Client: The target is a phage tail protein, with this sequence: MTIFFSPTTGAFYDDAFWEAPLPDDAVEISAEDHAALLEAASTGKVIQAGPDGAPVAVDAPTPPIVTLAALARRRRDLEVDRLRWLIERHRDEIALGLTTTLTPEDFTLVLQHLQALRDVPEQPGFPEQIDWPELPPELLPAAA

The starting antibody Fv is: VH: EVQLLESGGDLIQPGGSLRLSCAASGVTVSSYDMSWVRQAPGKGLEWVSIIRRRGSTVYADSVKGRFTISRDNSKNTLYLQMHSLRAEDTAVYYCARDNNLLGMDVWGKGTTVTVSS VL: DIVMTQSPSFLSASVGDRVTITCRASQGIDIFLAWYQQKPGKAPKLLIQAAQFLHSGVPSRFSGSGSGTEFTLTISSLQPEDFATYYCQQDFILPWTFGQGTKVEIK

Folding the sequences together gives this model.
């Protein structure tokens, strides 16, 4: 397995699995450098050609990605709305002196989930790379 | 640019095990949610499993407890470990990149799993 | 699970025809629906995301519309390369689910 990088395409090529001709400008990189660059990318960095054509990990640029952001905010708002009735029910049950449907621990998870949803736009990779919050399935509203 | 290549599909007897691999090029698998989707011969598409960017996993009910999705970030490779295979698991298996849960915008070419006695 | 139902399952049409495929969700999914094209022996190709937004490189003869539970994919003037199977898929709530597919064949 030999790994190449093309400065023109900005991509890595693994010649063990790739049948097409490599780009003319492809340069070999070590397995160690490839792994380090992939690790950097997992933290939100972008891989691009450096001044000498070798790949480097840099911070993501400020992009014109308003449409992706709008779709992400729409999904976040819908997820928040799905949870509001759980919160309202729990508070109503307490006010009426009823045994609550959610345990105090599960209610805390719902509130933490809500806060994580509100914080989605503040994630370092937003909106191109989003870690969507997850709630245990048993706490989600039943499908209507 | 971005390419996914599956491998590891084979002919196997019921009850057997296989591990599928999905090698990625031009994309970092740990930066996106990644899914396996399968298609039985002459049938439609069925989502199988997802590994989320932060590493949590979700499975279709039909495979839960028998299949495990994973990835090796240092090799930029997604895996599907399959156990207790059944005839109904016979399909072409695709790996796919999920674009922020807005559709699967990159697909591999597929690898064929045949479960037959 | 959200059930996705496509109509029709099969469609015979001529080059130049306007083709409409519908997809119904068993519950509200807002706009979070994708459309895919698949040719025999090939992987699916994303056409439309979020009900109406064409994926990069998709010809403008493809369009999508709908929200809630009712969605349509339209091909304004069918071309020879458009004879394929089309799938809708909801990406609102896991597990992701696909419609059963609509095969578009030449008349």

Consultant: Every structure and binding change here comes from a computed prediction for each variant, not from measurement.

Client: I number each chain sequentially, marking the antibody's heavy and light chains H: and L: and leaving target residues unprefixed. Does changing H:arginine 53 to serine and L:phenylalanine 92 to tyrosine weaken or strengthen the association?

Consultant: It weakens it greatly in the prediction. In the starting design, H:Arg53 hydrogen-bonds to Gln129 and forms a salt bridge with Asp131, while L:Phe92 rests against Leu78. The variant has no reliable pose. Tyrosine keeps the ring, whereas serine gives up both charge and reach, so I suspect the serine.

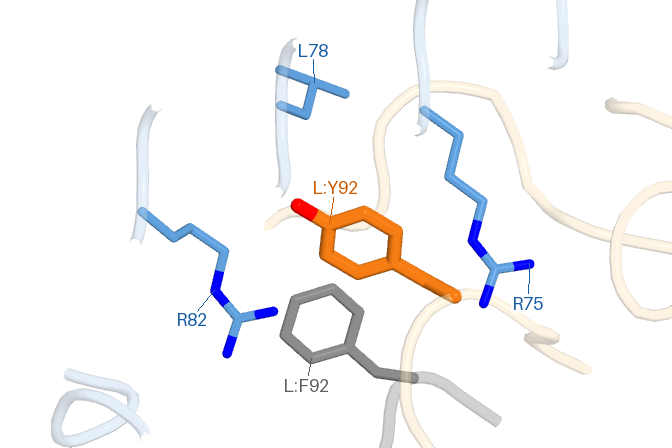
L:Phenylalanine 92 to tyrosine near Arg75, Leu78 and Arg82, with the old side chain gray, the new one orange and target residues blue. The close-ups each come from a single predicted structure, whose polar contacts are dashed; the discussion ignores those that don't recur across predictions.

Client: Would H:asparagine 100 to lysine, L:aspartate 30 to tyrosine and L:isoleucine 93 to methionine make binding weaker than the starting design's, or stronger?

Consultant: Much weaker is the expectation, with no dependable placement. H:Asn100 hydrogen-bonds to the Glu128 backbone, L:Asp30 pairs with Arg74, and L:Ile93 touches Arg82. Removing an acid and adding a base plausibly suits this arginine-rich helix poorly.

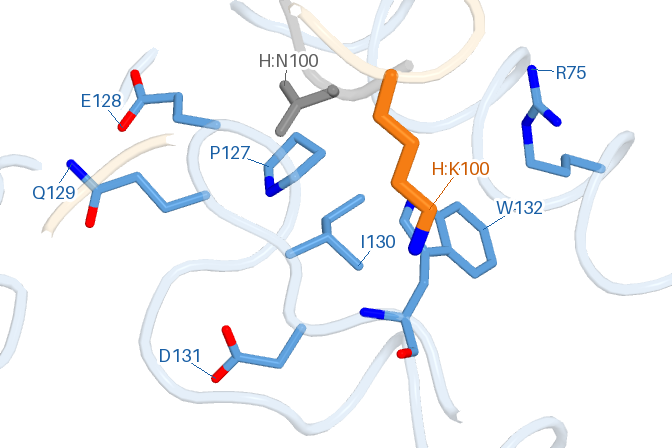
H:Asparagine 100 to lysine, overlaid on the earlier pose near Arg75, Glu128 and Trp132.

Client: Does changing L:isoleucine 31 to valine, L:phenylalanine 53 to glutamine and L:phenylalanine 92 to tryptophan help or hurt?

Consultant: It helps predicted binding, and all three carry forward. L:Trp92 keeps the backbone hydrogen bond to Arg75 and spreads its larger ring over Arg75, Leu78, Glu79 and Arg82, whose long side chains offer nonpolar surface. L:Val31 only grazes Leu71 and Arg74, and L:Gln53 gives up phenylalanine's contact with Leu71. As the pose shifts, H:Arg54 gains bonds to Glu134 and the Trp132 backbone, and H:Asn100 trades Glu128 for Trp132. Tryptophan is a tempting explanation, but its effect isn't isolated.

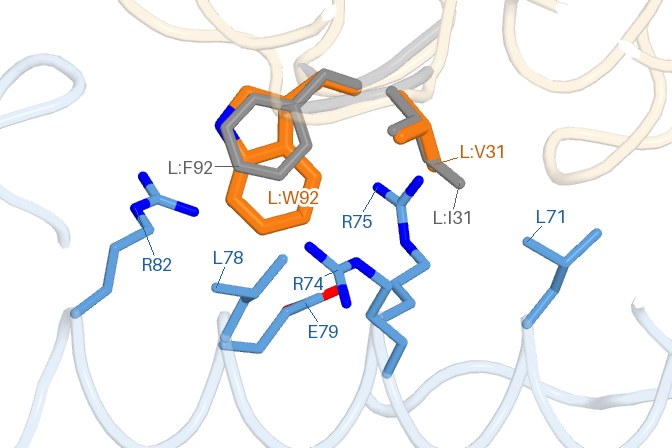
L:Phenylalanine 92 to tryptophan and L:isoleucine 31 to valine in the new pose, with Leu71, Arg74, Arg75, Leu78, Glu79 and Arg82.

Client: In which direction do H:arginine 53 to threonine, L:alanine 50 to leucine and L:glutamine 53 to tryptophan push binding?

Consultant: Steeply downward, as modelled, leaving no trustworthy pose. Threonine cannot reproduce the salt bridge from H:Arg53 to Asp131. L:Ala50 already sits against Leu71, so extra bulk there and at nearby L:Gln53 may also crowd the interface.

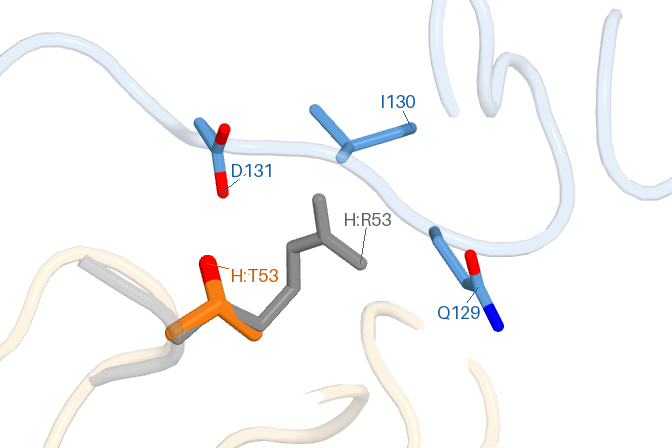
H:Arginine 53 to threonine, overlaid on the earlier pose beside Gln129, Ile130 and Asp131.

Client: I'd welcome your opinion on whether H:arginine 53 to leucine with H:arginine 54 to serine pushes affinity up or down.

Consultant: Far down, by prediction. Both arginines contact Asp131, and H:Arg54 also reaches Glu134 and the Trp132 backbone. No convincing complex emerges, probably because two positive charges facing an acidic loop disappear together.

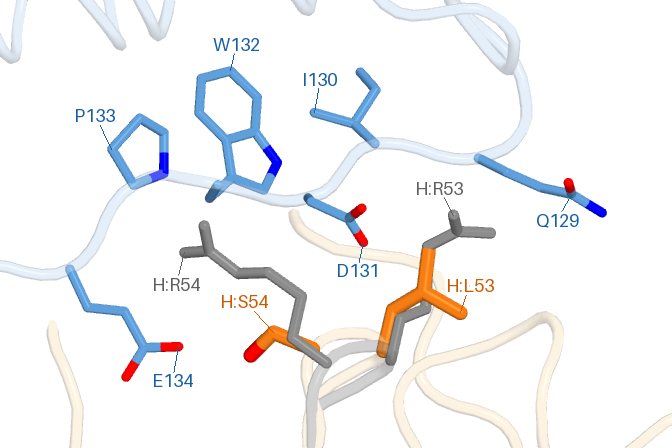
H:Arginine 53 to leucine and H:arginine 54 to serine, placed on the earlier pose along Gln129 to Glu134.

Client: Does H:arginine 53 to lysine with L:phenylalanine 32 to histidine favour binding or disfavour it?

Consultant: It strongly disfavours computed binding, and the pose is uncertain. Lysine keeps the charge but lacks arginine's flat, branched tip for engaging Gln129 and Asp131. Histidine offers a smaller, more polar ring where L:Phe32 lies against Arg75. Either could be responsible.

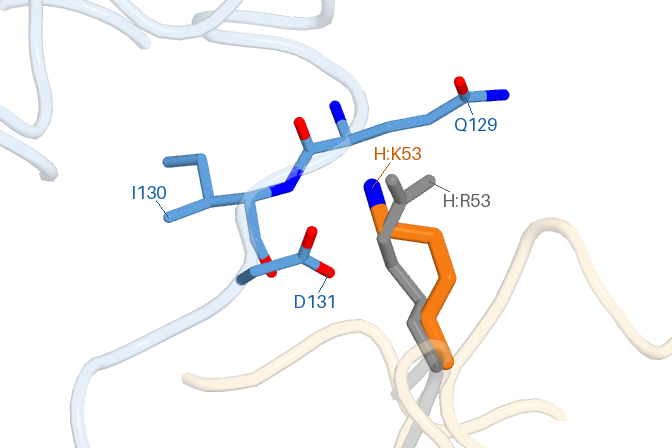
H:Arginine 53 to lysine, overlaid on the earlier pose with Gln129, Ile130 and Asp131.

Client: Does H:arginine 52 to asparagine with H:leucine 101 to histidine weaken or strengthen the association?

Consultant: It is predicted to weaken it severely. H:Arg52 only brushes Glu134, but H:Leu101 nestles among Leu71, Ala72, Arg75 and Trp132. With no reliable new pose, I can only infer that a polar ring fits this largely hydrophobic patch badly.

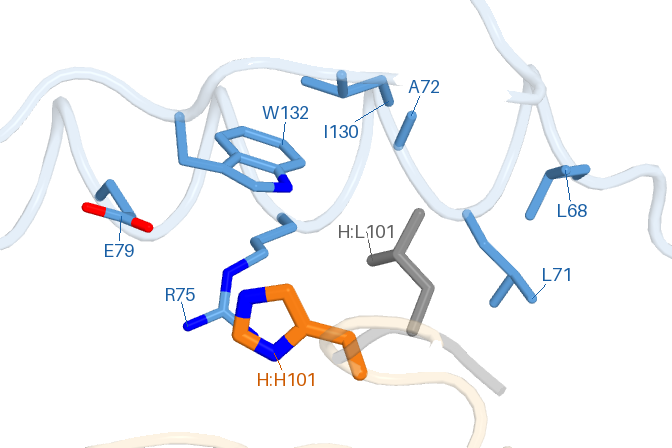
H:Leucine 101 to histidine, placed on the earlier pose among Leu68, Leu71, Ala72, Arg75 and Trp132.

Client: Would a design with L:isoleucine 29 to valine and L:aspartate 91 to glutamate bind weaker than the best design so far, or stronger?

Consultant: Stronger, the prediction suggests, and both replacements are kept. L:Val29, like the isoleucine, has no consistent target contact, and L:Glu91 makes the same backbone hydrogen bond to Arg75. The pose shifts, but these contacts don't explain the gain.

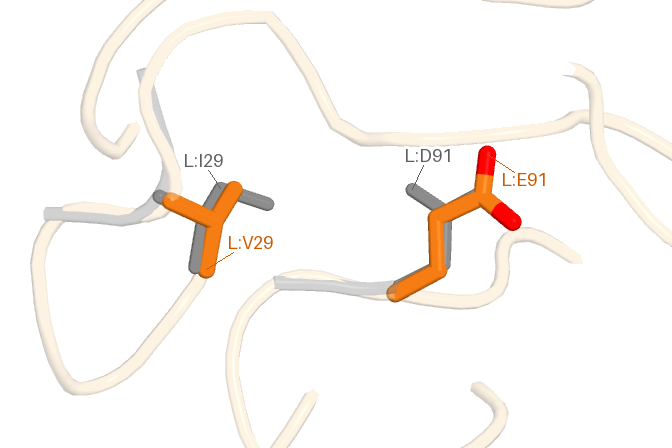
L:Aspartate 91 to glutamate and L:isoleucine 29 to valine in the new pose, with no target residue close enough to draw.

Client: Do H:arginine 53 to tyrosine, H:leucine 101 to isoleucine and H:leucine 102 to methionine help or hurt?

Consultant: They hurt modelled binding, and the antibody sits differently. H:Tyr53 meets Arg84 instead of Gln129 and Asp131. H:Ile101 leaves the patch around Leu71 for Ile87, Phe107 and Leu111, while H:Met102 exchanges Leu68 for Leu111, Gln115 and Arg118. The original site may depend on the lost charge, on leucine's shape, or on both.

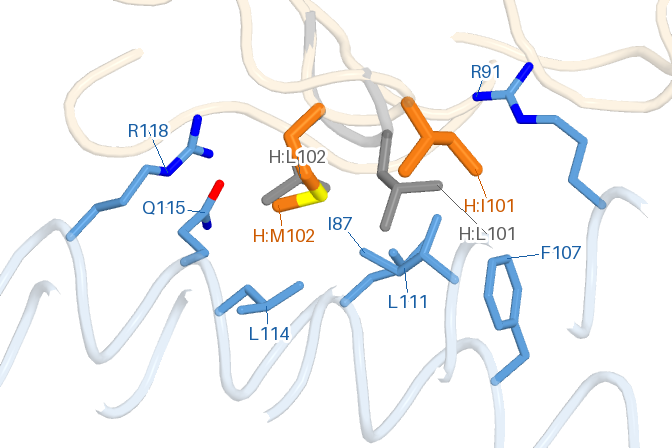
H:Leucine 101 to isoleucine and H:leucine 102 to methionine in the new pose, with Ile87, Phe107, Leu111, Gln115 and Arg118.

Client: In which direction do H:serine 56 to arginine and L:phenylalanine 32 to leucine push binding?

Consultant: Sharply downward in the prediction, with no settled pose. Small H:Ser56 hydrogen-bonds to Glu134, and arginine may be too long there despite its complementary charge. Leucine also removes the flat aromatic face that L:Phe32 presents to Arg75.

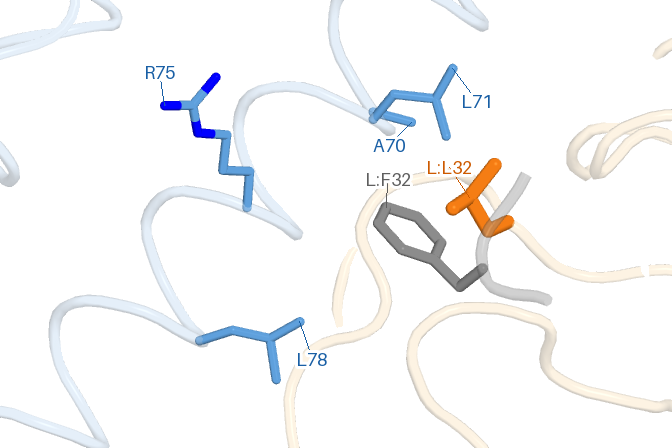
L:Phenylalanine 32 to leucine, with Ala70, Leu71, Arg75 and Leu78.

Client: In your opinion, does H:arginine 53 to threonine with L:valine 31 to glutamate push affinity up or down?

Consultant: Predicted affinity goes a long way down. In a shifted pose, H:Thr53 merely skims Ile130, losing arginine's contacts with Gln129 and Asp131. L:Val31 lightly touches Leu71 and Arg74, whereas L:Glu31 only brushes Leu71. The new acid forms no salt bridge with Arg74 that might offset the lost one.

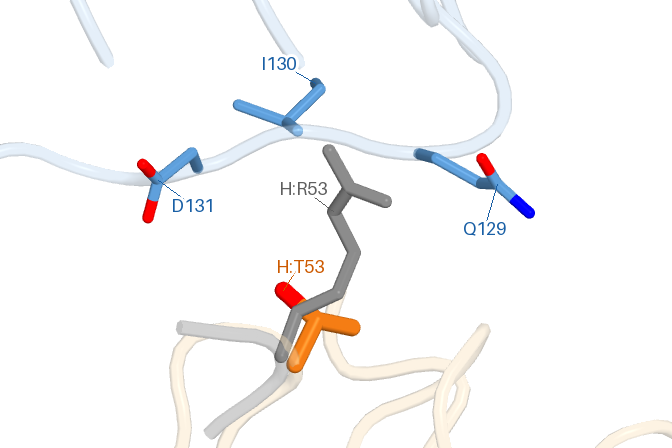
H:Arginine 53 to threonine beside Gln129, Ile130 and Asp131.

Client: Do H:arginine 54 to phenylalanine, H:serine 56 to asparagine and L:phenylalanine 32 to leucine favour binding or disfavour it?

Consultant: They are expected to disfavour it heavily, and no credible pose appears. H:Arg54 lies against Asp131 and hydrogen-bonds to the Trp132 backbone, a polar setting that probably suits phenylalanine poorly. Asparagine may disturb the bond from H:Ser56 to Glu134, and the ring against Arg75 is again missing.

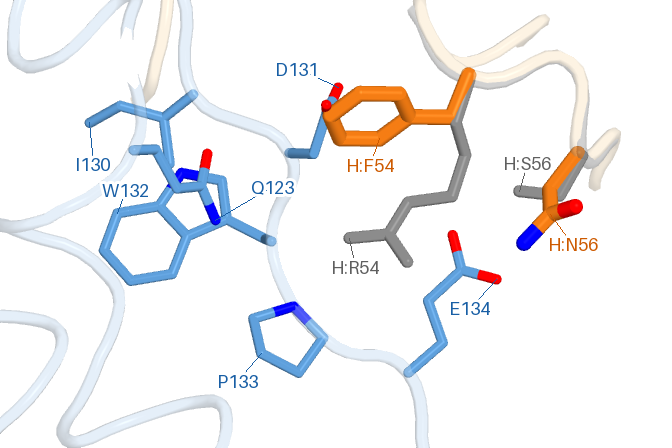
H:Arginine 54 to phenylalanine and H:serine 56 to asparagine, overlaid on the earlier pose near Asp131, Trp132 and Glu134.

Client: Does L:glutamate 91 to asparagine weaken or strengthen the association?

Consultant: It strengthens the modelled association and carries forward. The backbone hydrogen bond to Arg75 persists, while H:Asn100 gains packing and its own backbone hydrogen bond with Arg75. This replacement stands alone, so it earns the credit. The effect looks indirect: a shorter, neutral side chain may let the neighbouring heavy-chain loop settle closer.

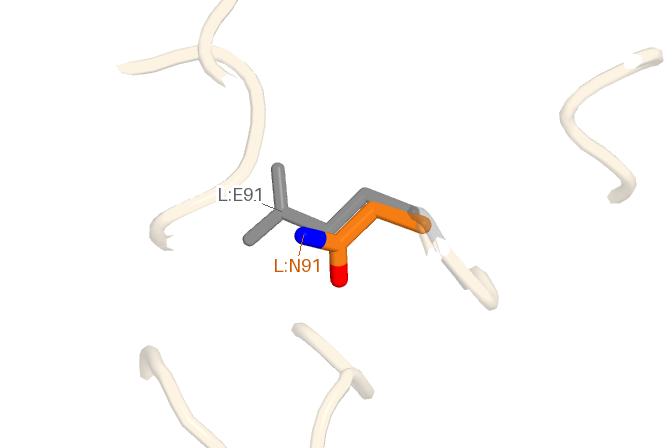
L:Glutamate 91 to asparagine, with no target residue near enough to show.

Client: Would H:leucine 102 to lysine, L:aspartate 30 to leucine and L:glutamine 53 to methionine give weaker binding than the best design so far, or stronger?

Consultant: Far weaker, by prediction, with no dependable pose. H:Leu102 touches Leu68, L:Asp30 pairs with Arg74, and L:Gln53 now hydrogen-bonds to the Val66 backbone. The likely trouble is putting charge at a hydrophobic contact and hydrophobic groups at two polar ones.

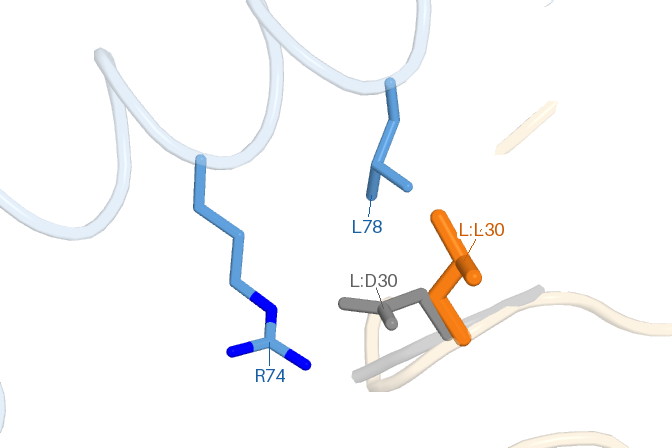
L:Aspartate 30 to leucine, placed on the earlier pose beside Arg74 and Leu78.

Client: Which design is best overall?

Consultant: The one with the original heavy chain plus L:Val29, L:Val31, L:Gln53, L:Asn91 and L:Trp92. It is predicted to bind far better than the start, with a confidently modelled interface. Its sequence is: VH: EVQLLESGGDLIQPGGSLRLSCAASGVTVSSYDMSWVRQAPGKGLEWVSIIRRRGSTVYADSVKGRFTISRDNSKNTLYLQMHSLRAEDTAVYYCARDNNLLGMDVWGKGTTVTVSS VL: DIVMTQSPSFLSASVGDRVTITCRASQGVDVFLAWYQQKPGKAPKLLIQAAQQLHSGVPSRFSGSGSGTEFTLTISSLQPEDFATYYCQQNWILPWTFGQGTKVEIK

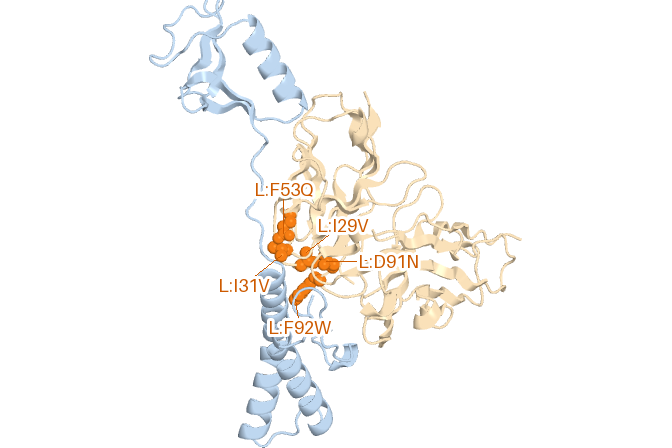
The whole final complex, with the target pale blue, the binder pale orange and side chains that differ from the start as orange spheres.

Client: What does this target want from a binder?

Consultant: At the acidic loop, the predictions favour positive charge and hydrogen bonding: H:Arg53 and H:Arg54 at Asp131, with H:Arg52 and small H:Ser56 at Glu134. On the hydrophobic patch of Leu68, Leu71, Ala72 and Trp132, they favour nonpolar H:Leu101 and H:Leu102, with compact L:Ala50 alongside.

Along the helix, they favour acidic L:Asp30 facing Arg74, and aromatic L:Phe32 and L:Trp92 against Arg75, with the tryptophan also covering Leu78 and Glu79. Arg75 takes backbone hydrogen bonds from H:Asn100, L:Trp92 and L:Asn91, where the neutral amide does better than glutamate.

Designs that remove the salt bridges to Asp131 or Arg74, make those heavy-chain leucines polar, or replace L:Phe32 all fare poorly. Those replacements come in combinations, so their individual costs are uncertain, but the predictions favour avoiding them.